# Nanobody design against a Sulfolobaceae DUF2299 domain-containing protein

Target sequence: MDSDIVDLFKELGMKVEKGKGEGLYFHVTVSPPVGNAPAVSIIRPNANSKYYIVTMLIELDISRVTSEKIKRVLIELAKMNVEAFMNPPDKPNLIQIAKLLYSEGLTKNEVINAVTLVKNAGFLAYNLIYD

Starting nanobody: QVQLQESGGGSVQAGGSLRLSCVASGSNSRFTSLDWYRQAPGKQRELVAGIDSNEETAYGDFVKGRFTISRDNAKNTVYLQMDSLKPEDTAVYYCAAIIMNEGLSANEYWGHGTQVTVSS

Structure prediction before any mutation:
């Protein structure tokens, strides 16, 4: 249930805010209570969707992007259970990391693990580009 | 355009087994998930089993180890092996596919359903 996810992260001391996505039934962002760390979005697209999308957007300085770095990012993300979108594909100024969570029987630990996984994958990609 | 075609439904006595198949076609996109849902008369549609592109699975609580989902990525086909069937498993079973898109959206595709009837 959507409100249980919000309560979970508030109980963990995270900052939970309404997301800015248009046309989404449920969208919140989760971030540390202090600092400027990028937020992780938790989304349920439609009222009848039986899943959540957990996602993080990483904007890149295109001057730091090389084909070698993108190859390393793709190799390392392939070791993790996430989907990655690179826009544009060959020299992205944006990387999106995403994971689908089924809502049926969804536990608190599974939600926390998905947010952590997406965050870790996003930081890995960021660090490889800005290395 | 994605199309989903279910097969393998039918009638069986309690304790019996059925194997459902669903073939997904019409897209070059990788499917984020291929899932089975069911809907009995007067009830809401519920997840039976789902399997994502990394073969991670989810099952409805009512399954209790009786059903197994699998997928053949080369054929874009998802299977549901249903064992130890009970009369309460009687429902229309729907195949569903999800493609997560760039941005904050996903596309959902649904088959027409296949009837499963379990008599006591």
């Amino acid at each position: 249930m959507d409100s249980d996810i919000v309560d979970l992260f508030k109980e963990l001391g995270m900052k939970v805010e309404k997301g800015k996505g248009e046309g989404l039934y449920f969208h919140v962002t989760v971030s540390p209570p202090v600092g400027n760390a990028p937020a992780v979005s938790i989304i349920r697209p439609n009222a009848n969707s039986k899943y959540y999308i957990v996602t993080m957007l990483i904007e890149l300085d295109i001057s730091r992007v090389t084909s070698e770095k993108i190859k390393r990012v793709l190799i390392e993300l392939a070791k993790m259970n996430v989907e990655a979108f690179m826009n544009p594909p060959d020299k992205p100024n944006l990387i999106q990391i995403a994971k689908l969570l089924y809502s049926e029987g969804l536990t608190k630990n599974e939600v926390i693990n998905a947010v952590t996984l997406v965050k870790n994958a996003g930081f890995l990609a960021y660090n490889l580009i800005y290395d | 355009q994605v199309q989903l075609q279910e097969s393998g439904g039918g009638s069986v006595q309690a304790g019996g087994s059925l194997r459902l198949s669903c073939v997904a076609s019409g897209s070059n996109s990788r499917f984020t998930s291929l899932d089975w849902y069911r809907q009995a008369p007067g009830k809401q549609r519920e997840l039976v089993a789902g399997i994502d592109s990394n073969e991670e699975t989810a099952y409805g609580d009512f399954v209790k180890g009786r059903f197994t989902i699998s997928r053949d990525n080369a054929k874009n086909t998802v299977y549901l092996q249903m064992d130890s069937l009970k009369p309460e498993d009687t429902a229309v079973y729907y195949c569903a596919a999800i493609i997560m898109n760039e941005g904050l959206s996903a596309n959902e595709y649904w088959g027409h359903g296949t009837q499963v009837t379990v008599s006591s």

The site lies mostly on the target's strands, where nonpolar and aromatic residues such as I53, F85, L100 and Y102 sit beside the charged E83 and K99. All three binder CDRs reach it, with some help from the framework. Numbering is sequential along each chain, not by an antibody scheme. All structures and binding effects here are computed, not measured.

## Round 1: L104V and E108H

In CDR3, L104 rests on target L24 and I43, while E108 hydrogen-bonds to target S49 and Y51. Together, the swaps are predicted to weaken binding. Valine keeps leucine's partners, but histidine finds no lasting contact. The lost hydrogen bonds may be the cost, though neither swap is tested alone.

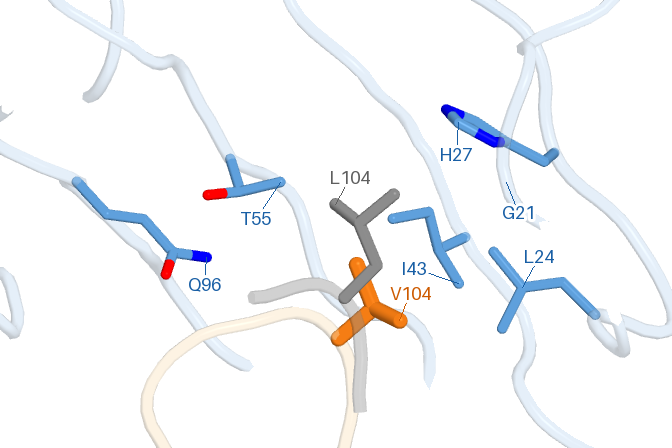
L104V near target L24 and I43, with the old side chain gray, the new one orange and target residues blue. In every panel, a dashed line is a polar contact in that particular model; the text follows the consensus of the predictions, so the two can differ.

## Round 2: S33D

CDR1's S33 grazes target L100 and Y102. Aspartate is predicted to weaken binding sharply, and no reliable bound arrangement emerges. A charge is probably hard to bury against these largely nonpolar neighbors.

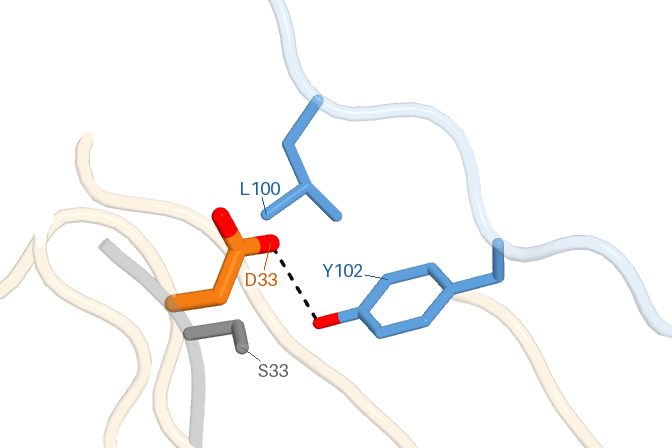
S33D beside target L100 and Y102.

## Round 3: G50L and N101F

G50 in CDR2 just reaches target Y102, and N101 in CDR3 brushes target F85 and Q96. Predicted binding is far weaker with this pair. The model cannot place the binder with confidence; either bulky side chain could be responsible.

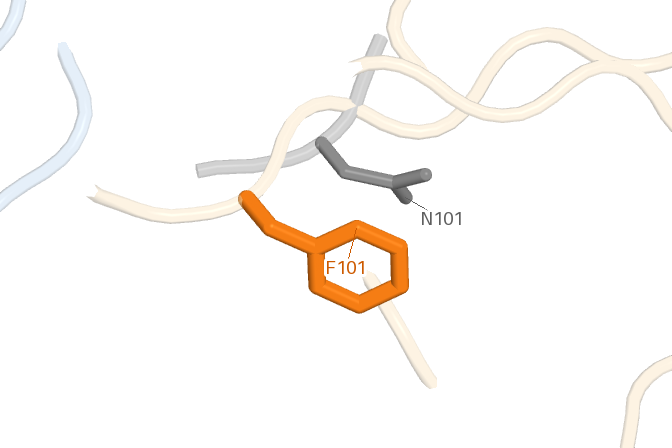
N101F, with no target residue near enough to draw.

## Round 4: T32S

T32 in CDR1 hydrogen-bonds to target E83 and lies against E83 and L100. Serine is predicted to strengthen binding, and this design becomes the current lead. The hydrogen bond survives, and binder S33 now packs against target L100. Removing threonine's methyl may let the loop settle closer.

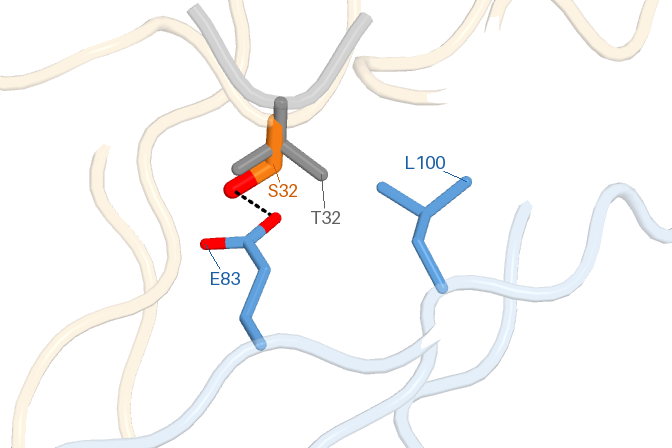
T32S with target E83 and L100.

## Round 5: D52P and G103M

CDR2's D52 skims target K99, L100 and Y102, while the backbone of CDR3's G103 hydrogen-bonds to target Q96. The swaps are predicted to weaken binding greatly. Proline meets Y102, but the Q96 bond disappears, as does binder S33's packing on target L100. Either proline's rigidity or the loss of a flexible glycine could distort a loop.

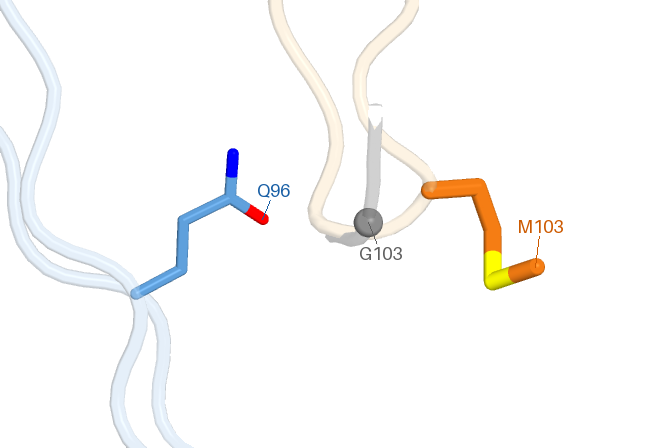
G103M next to target Q96.

## Round 6: S53V

S53 in CDR2 makes only glancing contact with target E83. Valine leaves predicted binding about level, so the current lead stands. It does pack against E83, but a nonpolar group probably gains little beside a carboxylate.

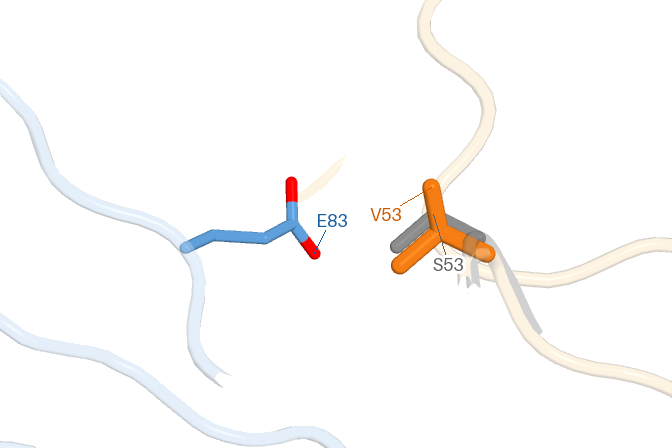
S53V next to target E83.

## Round 7: I51L and E108L

I51 in CDR2 hydrogen-bonds through its backbone to target Y102. In the current lead, binder E108 bonds to target N46, S49 and Y51. The two leucines are predicted to weaken binding severely, leaving no dependable complex. Leucine cannot replace glutamate's hydrogen bonds, although a backbone shift at binder position 51 could also contribute.

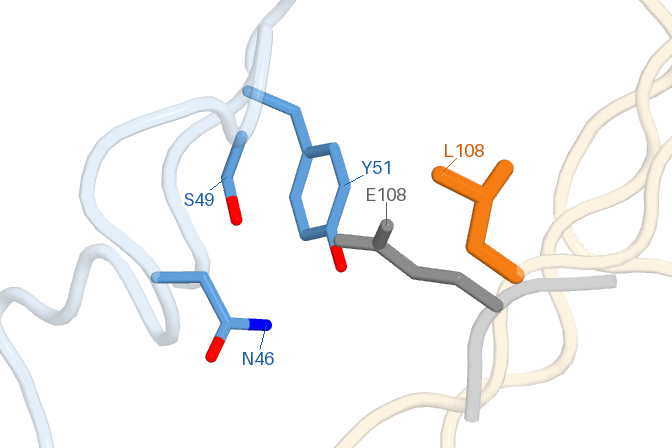
E108L with target N46, S49 and Y51.

## Round 8: M100L and N101R

CDR3's M100 nestles among target I53, E83, A98, K99 and L100, while N101 remains at the fringe near target F85 and Q96. This pair is predicted to strengthen binding and joins T32S in the current lead. Both new residues keep the old contacts, and binder E108 loses its bond to target S49, so the contacts do not explain the gain. Leucine may fill the space with less flexibility to lose, but its share is not isolated.

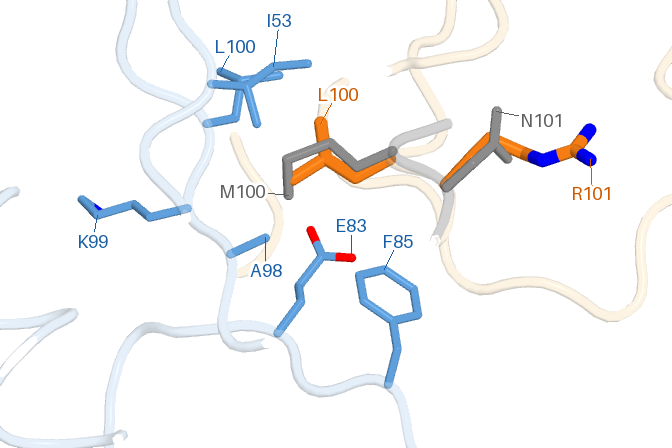
M100L and N101R with target I53, E83, F85, A98, K99 and L100.

## Round 9: L34I and G50A

L34 in CDR1 and G50 in CDR2 each lightly touch target Y102. The model predicts much weaker binding for the pair. Isoleucine loses contact, and alanine presses on Y102. The tyrosine gains hydrogen bonds to binder S33 and D52 but loses its bond and packing with binder D35. Even an added methyl may crowd this spot, though L34I could share the blame.

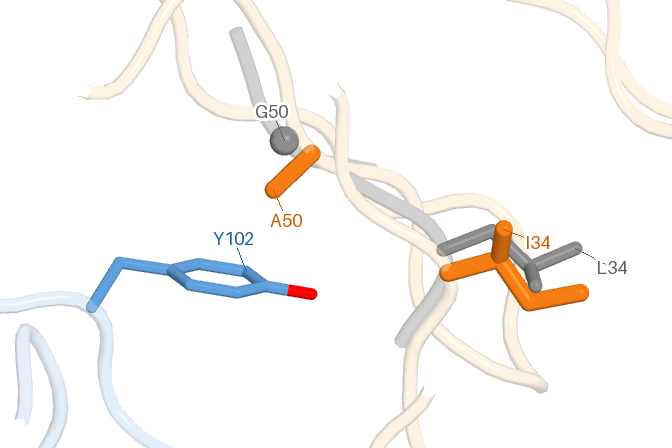
G50A and L34I around target Y102.

## Round 10: S33A and L104Y

Binder S33 now lies against target L100 and Y102, and binder L104 against target L24 and I43. The swaps are predicted to strengthen binding, and both enter the current lead. Alanine retains the packing on L100, while tyrosine keeps leucine's partners and extends to target G21, H27 and T55. The ring's broader coverage is a plausible reason, but removing serine's hydroxyl from nonpolar surroundings may help too.

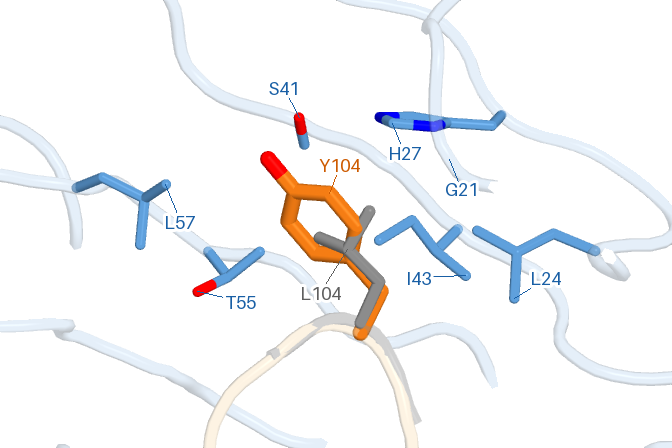
L104Y with target G21, L24, H27, I43 and T55.

## Round 11: S32N and L100G

Binder S32 hydrogen-bonds to target E83, and binder L100 fills the pocket around target I53 and A98. A large loss of binding is predicted. Asparagine fails to keep the bond, and glycine only grazes target F85. Binder S53 picks up a bond to E83, which apparently cannot offset these combined losses.

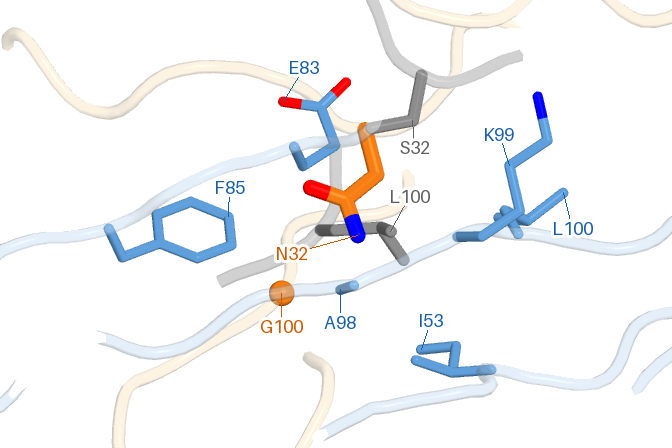
L100G and S32N with target I53, E83, F85, A98, K99 and L100.

## Round 12: R101K

Binder R101 has only a faint contact with target F85. Predicted binding is essentially unchanged with lysine, and arginine stays. Lysine is just as peripheral, suggesting that either long, positive side chain will serve.

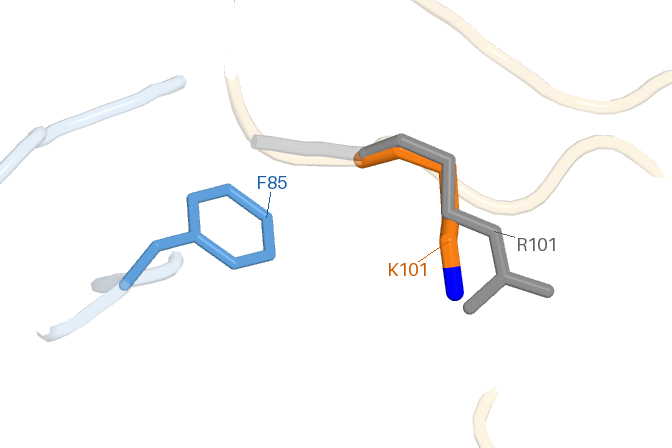
R101K near target F85.

## Round 13: Y59R and L100P

CDR2's Y59 skirts target E104, and binder L100 occupies the pocket by target I53 and A98. These swaps are predicted to weaken binding substantially. Arginine forms no salt bridge with E104. Proline touches target F85 and A98 but loses the rest of the pocket, and binder G103's bond to target Q96 goes too. A reshaped CDR3 is a likely cause, though Y59R is not tested separately.

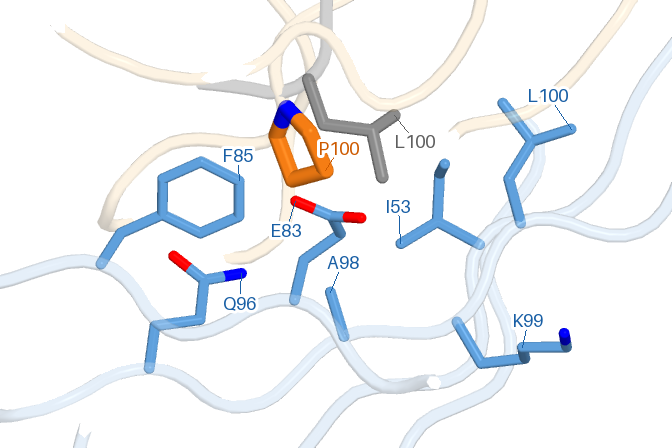
L100P with target I53, E83, F85, Q96, A98, K99 and L100.

## Round 14: A58H and S105V

A58 in CDR2 sits against target Y102, and S105 in CDR3 brushes target I53. Weaker binding is predicted for this combination. Histidine keeps the Y102 contact and adds a hydrogen bond to the backbone of target E104, while valine stays marginal. The contacts offer no explanation for the decline.

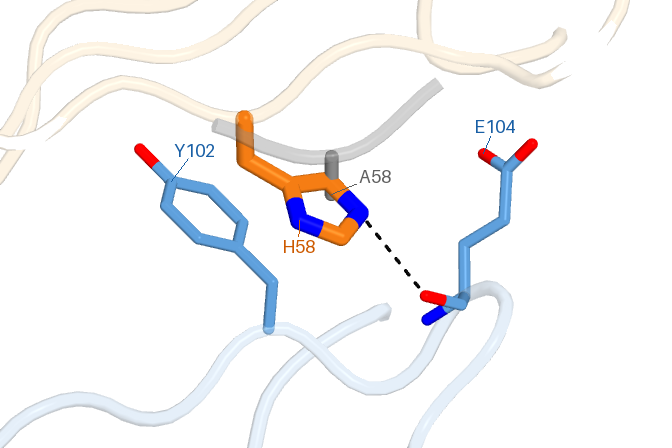
A58H with target Y102 and E104.

## Round 15: L100V

Binder L100 spans target I53, E83, A98, K99 and L100. Valine alone is predicted to weaken binding. It meets only target I53 and F85, and binder Y104 slips off target G21 and L24. The shorter side chain seems unable to fill the pocket, consistent with the glycine and proline designs.

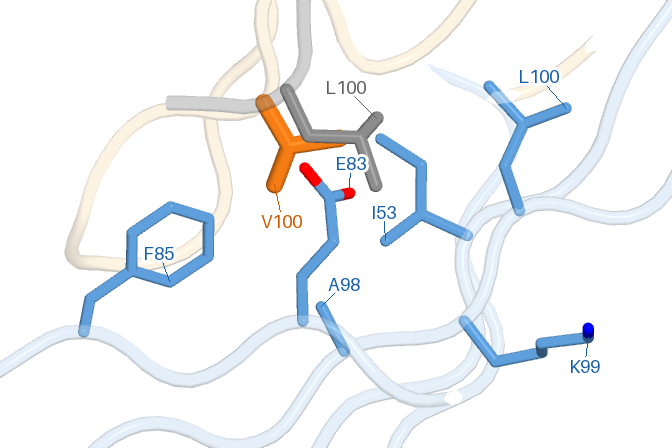
L100V with target I53, E83, F85, A98, K99 and L100.

## Round 16: S32Y and I98E

Binder S32 bonds to target E83, and CDR3's I98 lies on target Y51 and L100. Predicted binding falls steeply with these swaps. Tyrosine trades the E83 bond for wider packing and a bond to the backbone of target L100. Glutamate keeps isoleucine's neighbors but brings a charge to a nonpolar patch. Either change could be costly.

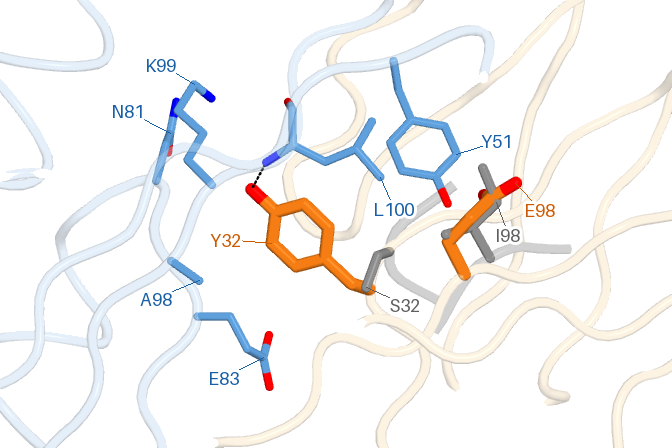
S32Y and I98E with target Y51, E83, K99 and L100.

## The final design and what the target wants

The best design overall comes from round 10 and carries T32S, S33A, M100L, N101R and L104Y. Its interface is modelled with confidence, and it is predicted to bind far more strongly than the starting nanobody.

Final nanobody: QVQLQESGGGSVQAGGSLRLSCVASGSNSRFSALDWYRQAPGKQRELVAGIDSNEETAYGDFVKGRFTISRDNAKNTVYLQMDSLKPEDTAVYYCAAIILREGYSANEYWGHGTQVTVSS

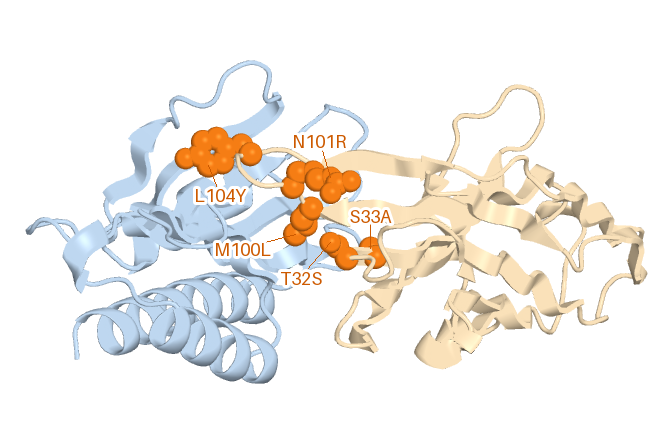
The final complex, with the target pale blue, the binder pale orange and side chains changed from the start as orange spheres.

The predictions favor nonpolar packing from CDR3: leucine at binder position 100 for the pocket around target I53 and A98, tyrosine at 104 across target L24, H27 and I43, and isoleucine at 98 against target Y51 and L100. In CDR1 they favor small residues, with serine at 32 bonding to target E83 and alanine at 33 against target L100. Binder positions 53 and 101 show some latitude.

The favored design also keeps its polar links. Binder D35 and the I51 backbone bond to target Y102, binder G103 to target Q96, and binder E108 to target Y51. Binder E56 pairs with target K99 and binder E102 with target N87, though neither is varied here.

The clearest things to avoid are aspartate at binder position 33 and a side chain shorter than leucine at 100. Replacing binder G50, G103 or E108, or adding charge at 98, also looks unfavorable, but that evidence comes only from paired swaps. Extra contacts alone do not guarantee stronger predicted binding.